Designing a nanobody against MsrA

The target is bacterial peptide methionine sulfoxide reductase MsrA: MKFVIISLLAQLALSAPVYKKAVFAGGCFWCMEPPFDKQPGVIATISGYSGGESSSATYQDVSSGLTKHIEAIEVTYDPKKVTYKKLLDIFWRQVNPTDSKGQFVDRGYHYTTAIFTTNEKEKTTAEQSKKEVQKYFKRKVITPIIPLKKFYPAEAYHQDYYKKNPIRYKFYRFNSGRDQYLNKIWN

The starting nanobody, numbered sequentially along its chain, is: DVQLVESGGGLVQAGGSLRLSCAASGFTEETINDYWGRQAPGKGREWVSGIDSDGSDTAYASSVKGRFTISRDNAKNTLYLQMNNLKPEDTALYYCVKEYDSEDPFGYNLDANAYWGQGTQVTVSS

Structure prediction before any mutation:
Amino acid sequence: MKFVIISLLAQLALSAPVYKKAVFAGGCFWCMEPPFDKQPGVIATISGYSGGESSSATYQDVSSGLTKHIEAIEVTYDPKKVTYKKLLDIFWRQVNPTDSKGQFVDRGYHYTTAIFTTNEKEKTTAEQSKKEVQKYFKRKVITPIIPLKKFYPAEAYHQDYYKKNPIRYKFYRFNSGRDQYLNKIWN
Amino acid sequence: DVQLVESGGGLVQAGGSLRLSCAASGFTEETINDYWGRQAPGKGREWVSGIDSDGSDTAYASSVKGRFTISRDNAKNTLYLQMNNLKPEDTALYYCVKEYDSEDPFGYNLDANAYWGQGTQVTVSS
């Protein structure tokens, strides 16, 4: 009986998925959740803040420009179903990576783009992906690739905003200029 | 055949009212959100109002809030826009848009995942 119980527990442990996390900044994090949530192999998205030194990362402090935090998303994914390279391809298709002053209608440092990396393999993959994507843009791709220090989840109100407020989200997105720009670049 | 047919446009004096209708037919997909958009001569598209499938969430452009009311009648599969206190700057081609839920991860762009009506002209004279 002890050997059967141990064998069953070992089988359950070996079947458990190992998830990875990736962090991207692409302007308004409400707009960044849906394209990742729809990707097979993405387990979850969390809207938040990263890039600054402040341990107090709130929407008011970040949006006021008092910190160097920017809006970001944390993507949890199954590496057996989706690659980090594929997540980068999704990211580039959501942003204007030539804009250093914000994204679309959203102006200010806290709406700028970045790729936050957790290891050297992510850094190398992101750098190569950035070189490859340049051919789609007439202006220089300036999105920085930055070592991730810490990701701070945003307030509950901001999570899954597009699901909770579908019309308000769509109205914001339609009037932001994001979709019009992306259609010109990629379609 | 999917069809979206707008009606109720026309010429009206400033301060007047119009009620636009959008009759929908031929849908095989489950649609989720409906919108009114407009386009004035020489200007880009403007999203005027939106409503979800049960009417519980609505939004309005700041330029029309308080003057325009979106509604839907699901039994008639018809979308409405009540426009009150019309102004010359409301002059535009008004069109309805019906968004459908797509399993395509690249189909979250409204232009690719929606049906568009041909529009009805609204002209507001001063």

All structures and effects on binding described here come from computation, not experiment.

The first design makes D52T in the nanobody's CDR2, where the aspartate rests against target I167. The change is predicted to be helpful and gives the new running best. Threonine keeps I167 and adds target P166, probably because its methyl group suits these nonpolar neighbours better than a carboxylate does.

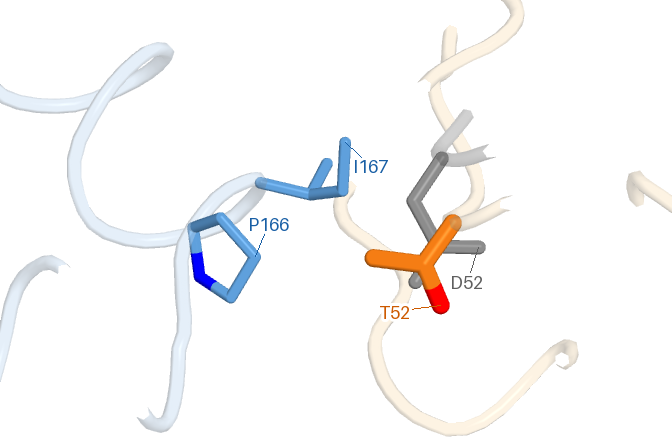
D52T beside target P166 and I167, with the old side chain gray, the new one orange and target residues blue. Only one of the repeated predictions is pictured each time, with dashes for its possible hydrogen bonds; the description keeps to bonds found in a majority of the models.

T52V then replaces the threonine lying against target P166 and I167. This is predicted to be harmful, so threonine stays. Valine touches the same pair, but binder D57 loses target N165. With the shape nearly unchanged, the hydroxyl may help position the loop.

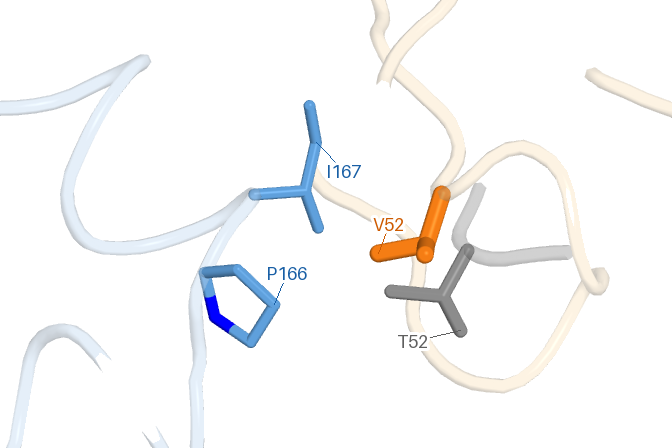
T52V beside target P166 and I167.

D57A alters a CDR2 aspartate that touches target N165, P166 and I167, hydrogen-bonds to the backbone of I167 and R168, and forms a salt bridge with R168. The predicted harm is large, with no reliable binding mode, and D57 is kept. Alanine's inability to make side-chain hydrogen bonds is a likely cause.

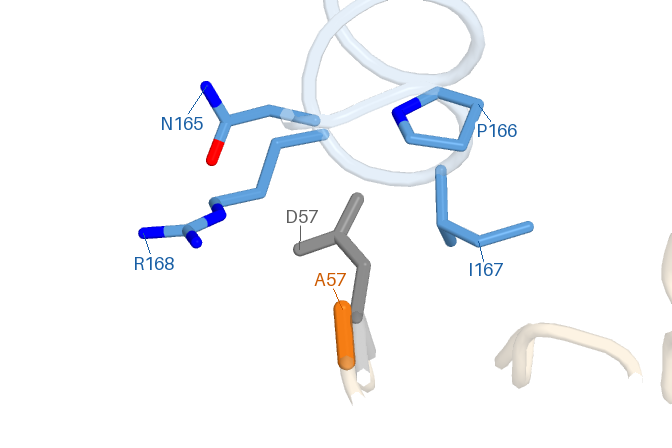
D57A overlaid on the earlier pose, near target N165 to R168.

Y35W/T58D/P105D/F106W spans all three CDRs. Y35 meets target F171, T58 grazes I167 and R168, P105 meets K38, and F106 has no stable partner. The set is predicted to be harmful and is dropped. W35 adds target I167 and K170 and W106 reaches P35 and K38, while D58 stays marginal and D105 loses contact. Wider aromatic contact evidently guarantees no gain, though no single change can be blamed.

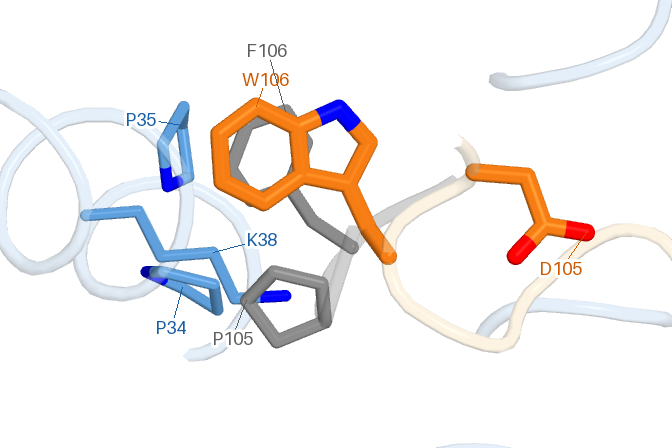
F106W and P105D near target P34, P35 and K38.

In Y35Q/D57N/T58V/A59L, the original residues again include Y35 on target F171, D57 bonded to I167 and R168, and the peripheral T58, while A59 nestles against I167, R168 and F171. The combination is predicted to be very harmful, has no dependable pose and is discarded. Losing a ring, removing a charge or crowding position 59 could each contribute.

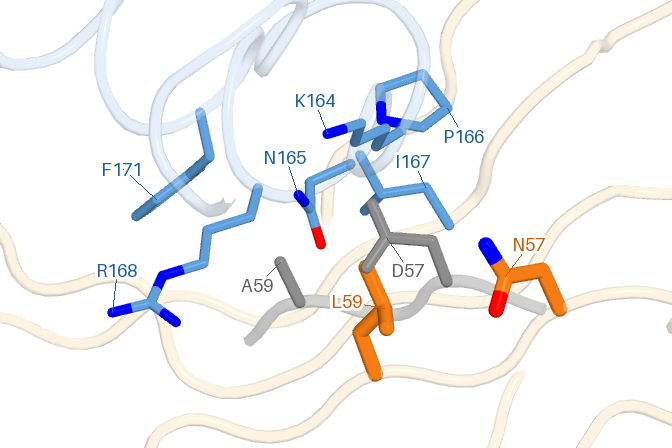
D57N and A59L near target K164 to R168 and F171.

F106Y/A114K changes two CDR3 residues that lack lasting target contact. The pair is predicted to be helpful and becomes the running best. Y106 hydrogen-bonds to target K86, lies against I90 and R93, and bonds to Q94 through a backbone hydrogen bond, while K114 reaches F174. Binder Y35 gains target K170 and Y108 gains R93 and W186, although D57 loses N165. The added hydroxyl and the long lysine chain plausibly anchor CDR3, but their shares cannot be separated.

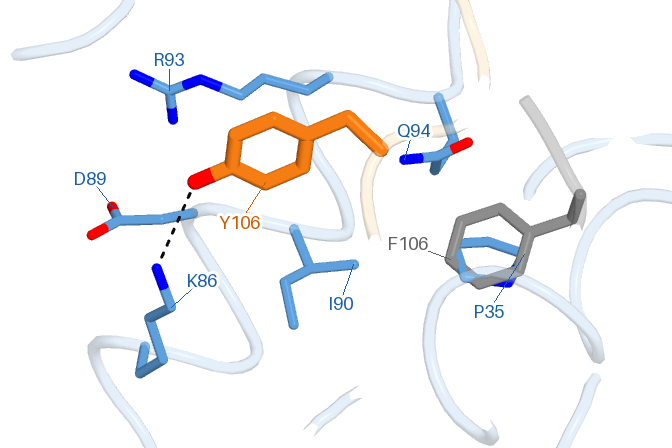
F106Y, with the old binder overlaid on the new pose, near target K86, I90, R93 and Q94.

D57N is next tried alone, on an aspartate that now touches target P166 and I167 and hydrogen-bonds to the I167 backbone. It is predicted to be strongly harmful, leaving the placement uncertain, and is not adopted. The charge may matter in this setting, although the running best shows no salt bridge here.

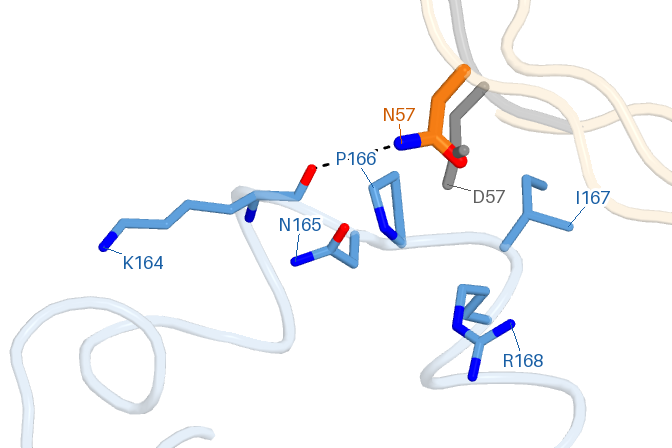
D57N near target K164 to R168.

G50K puts lysine at a CDR2 glycine that only brushes target I167 and F171. Severe harm is predicted, with no convincing complex, so glycine remains. A long, charged chain probably finds little room beside these hydrophobic residues.

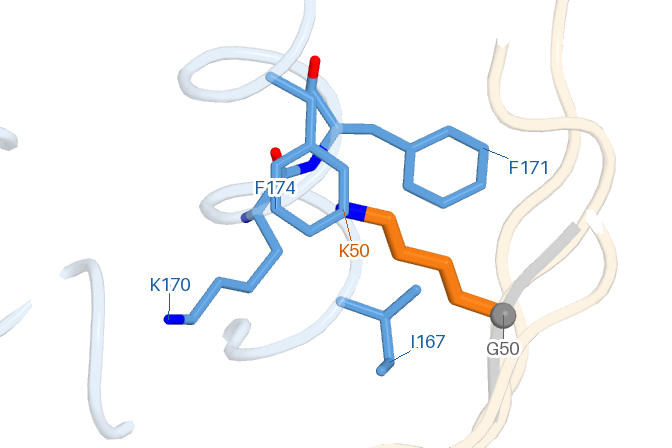
G50K overlaid on the earlier pose, near target I167, K170, F171 and F174.

E99P replaces the CDR3 glutamate that forms a salt bridge with target K170. This change is predicted to be very harmful and is set aside, with no trustworthy pose. Proline removes the charge pairing and may also distort the base of the loop.

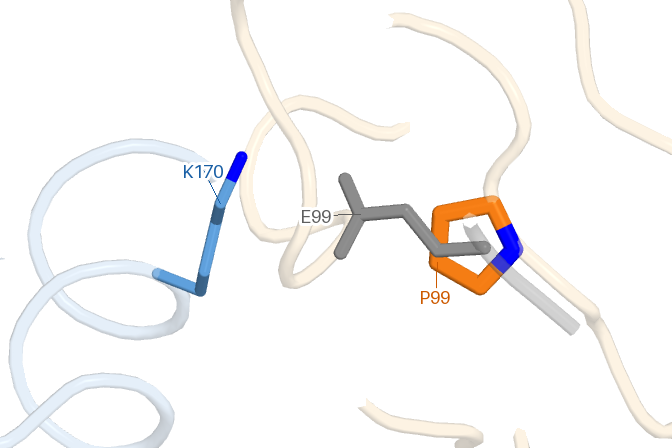
E99P overlaid on the earlier pose, beside target K170.

D57N/E103D/D104G/N109S combines the change at the target's P166 and I167 with changes in CDR3, where E103 has no stable partner, D104 skims target K38, and N109 skims N183 and N187. Together they are predicted to be helpful, and all enter the running best. N57 retains target P166 and the I167 backbone bond, while D103 and G104 contribute little direct contact. S109 meets target F174 and makes a backbone hydrogen bond with D179, and binder E99 lies closer along K170. Since D57N alone was unfavorable, the CDR3 changes appear to compensate, perhaps by letting that loop settle differently.

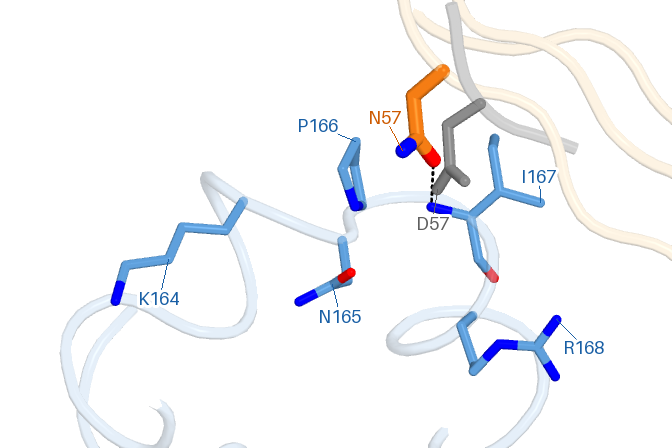
D57N near target K164 to R168.

N57A/S102Q alters the asparagine bonded to the target's I167 backbone and a CDR3 serine at the fringe of K38. The pair is predicted to be highly harmful, yields no settled pose and is rejected. The result echoes D57A, suggesting that position 57 needs a polar group, though Q102 may share the blame.

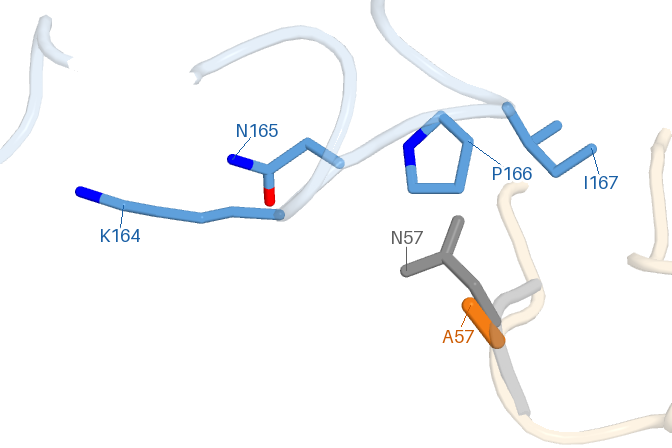
N57A overlaid on the earlier pose, near target K164 to I167.

S102T adds a methyl group to that same serine near target K38. The prediction is that this is harmful, and serine stays. T102 has no stable contact, while binder N57 gains target I167. These small differences do not explain the loss.

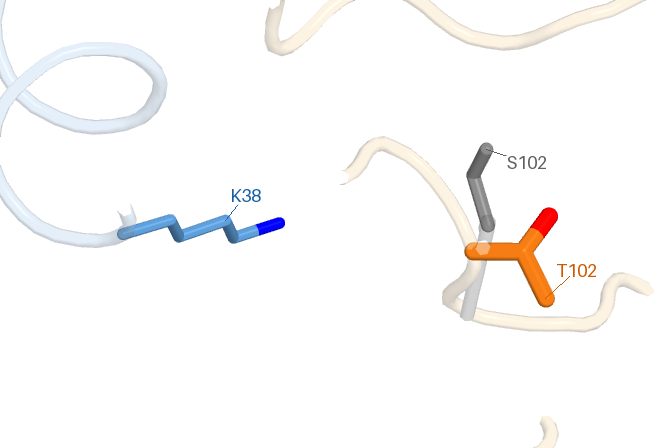
S102T near target K38.

In T58N/E99A/G104Y/Y108Q, T58 and G104 lie marginally against target I167 and K38, respectively, and E99 pairs with K170. Y108 hydrogen-bonds to the target's R93 backbone and rests against R93, L182 and W186. The design is predicted to be very harmful and is abandoned, with no credible binding mode. Removing both a salt bridge and a well-seated ring is a likely cause.

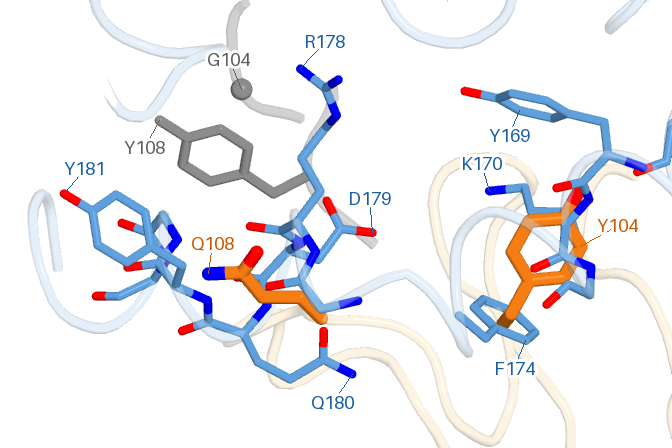
Y108Q and G104Y overlaid on the earlier pose, with target residues including K170, F174, D179 and L182.

A59P/E99G/L110H/K114N changes residues that all engage the target: A59 at I167, R168 and F171, E99 at K170, L110 at N183, and K114 at F174. Great harm is predicted, the pose is unresolved, and none is retained. The salt bridge is again impossible, and proline may strain CDR2, but the effects are confounded.

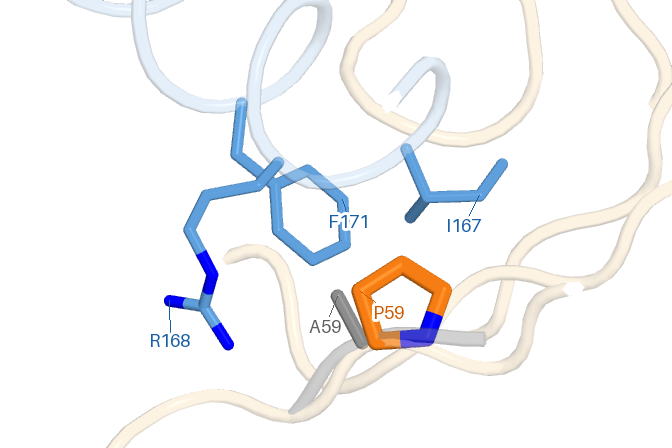
A59P overlaid on the earlier pose, near target I167, R168 and F171.

N57D/S102T/Y106F/K114A restores three starting residues and repeats S102T. Beforehand, N57 bonds to target I167, S102 grazes K38, Y106 engages K86, I90, R93 and Q94, and K114 touches F174. The set is predicted to be harmful, so the running best stands. The pose shifts: D57 recovers its salt bridge to target R168, F106 moves to P34, K38 and Y169, and T102 and A114 lack stable partners. Binder D101 also loses its salt bridge to target K38. The regained CDR2 contacts apparently cannot offset the CDR3 losses.

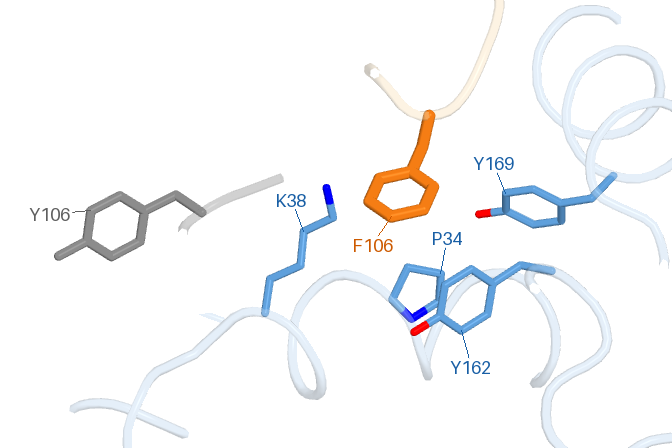
Y106F, with the old binder overlaid on the new pose, near target P34, K38, Y162 and Y169.

E99P/G104P/G107D/Y108L alters the partner of target K170, the tyrosine against R93, L182 and W186, and two glycines, both near K38, with G107 also brushing R173 and D179. These changes are predicted to be severely harmful and are not kept. No reliable complex emerges, as with E99P alone, so the other changes cannot be judged individually.

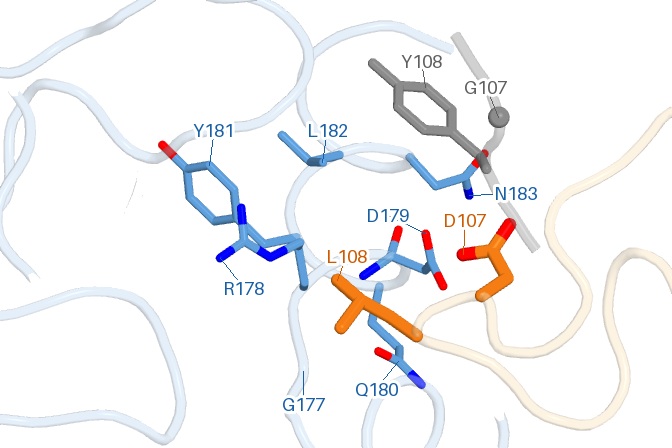
Y108L and G107D overlaid on the earlier pose, near target G177 to N183.

In N33R/G50E/P105G/L110F, CDR1 residue N33 touches target I167, G50 skims I167 and F171, P105 skims P35 and K86, and L110 meets N183. The combination is predicted to be very harmful, cannot be placed with confidence and is dropped. Like lysine, glutamate may crowd position 50, although the other changes could also matter.

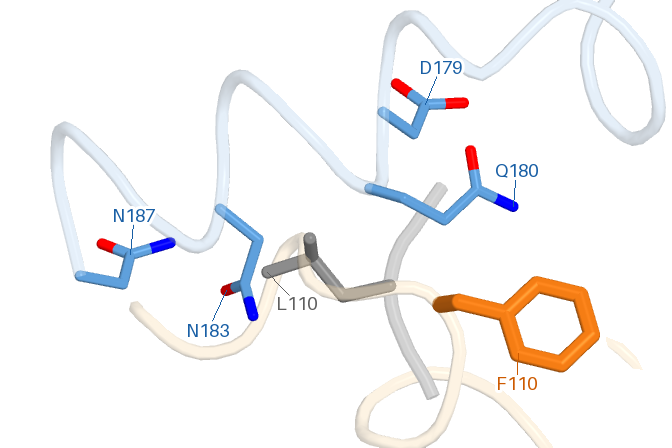
L110F overlaid on the earlier pose, near target D179, Q180, N183 and N187.

The best design overall carries D52T/D57N/E103D/D104G/F106Y/N109S/A114K. It is predicted to bind far better than the start, with moderate confidence in the modelled interface.

Its sequence is: DVQLVESGGGLVQAGGSLRLSCAASGFTEETINDYWGRQAPGKGREWVSGITSDGSNTAYASSVKGRFTISRDNAKNTLYLQMNNLKPEDTALYYCVKEYDSDGPYGYSLDANKYWGQGTQVTVSS

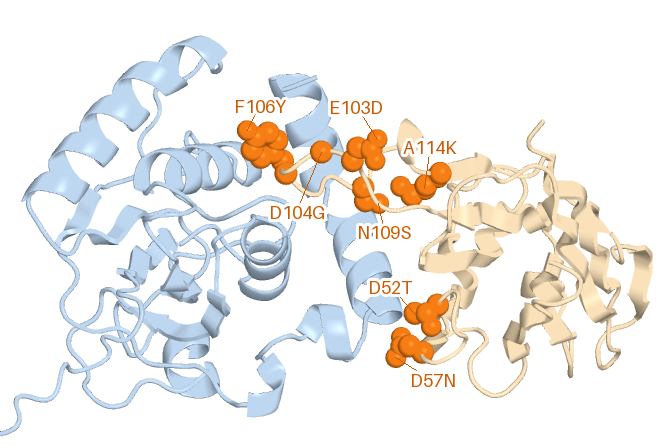
The final complex, with the target pale blue, the binder pale orange and the changed side chains as orange spheres.

The predictions favor a binder that covers the target's P166, I167, F171 and F174 with compact residues and rings. That means threonine at binder position 52, glycine at 50 and alanine at 59, alongside Y35 and W47. Position 57 appears to need a hydrogen bond to the target's I167 backbone, from aspartate or, given the accompanying CDR3 changes, asparagine.

In CDR3, the favored design pairs acidic E99 and D101 with target K170 and K38. Tyrosines at 106 and 108 offer both rings and hydrogen bonds around target R93, while S109 and K114 meet F174, although these residues were never tested singly. The predictions argue against alanine at 57, long charged chains at 50, valine at 52, threonine at 102 and any of the tested replacements for E99. They also favor judging changes in context, since one that is harmful alone can belong to a helpful combination.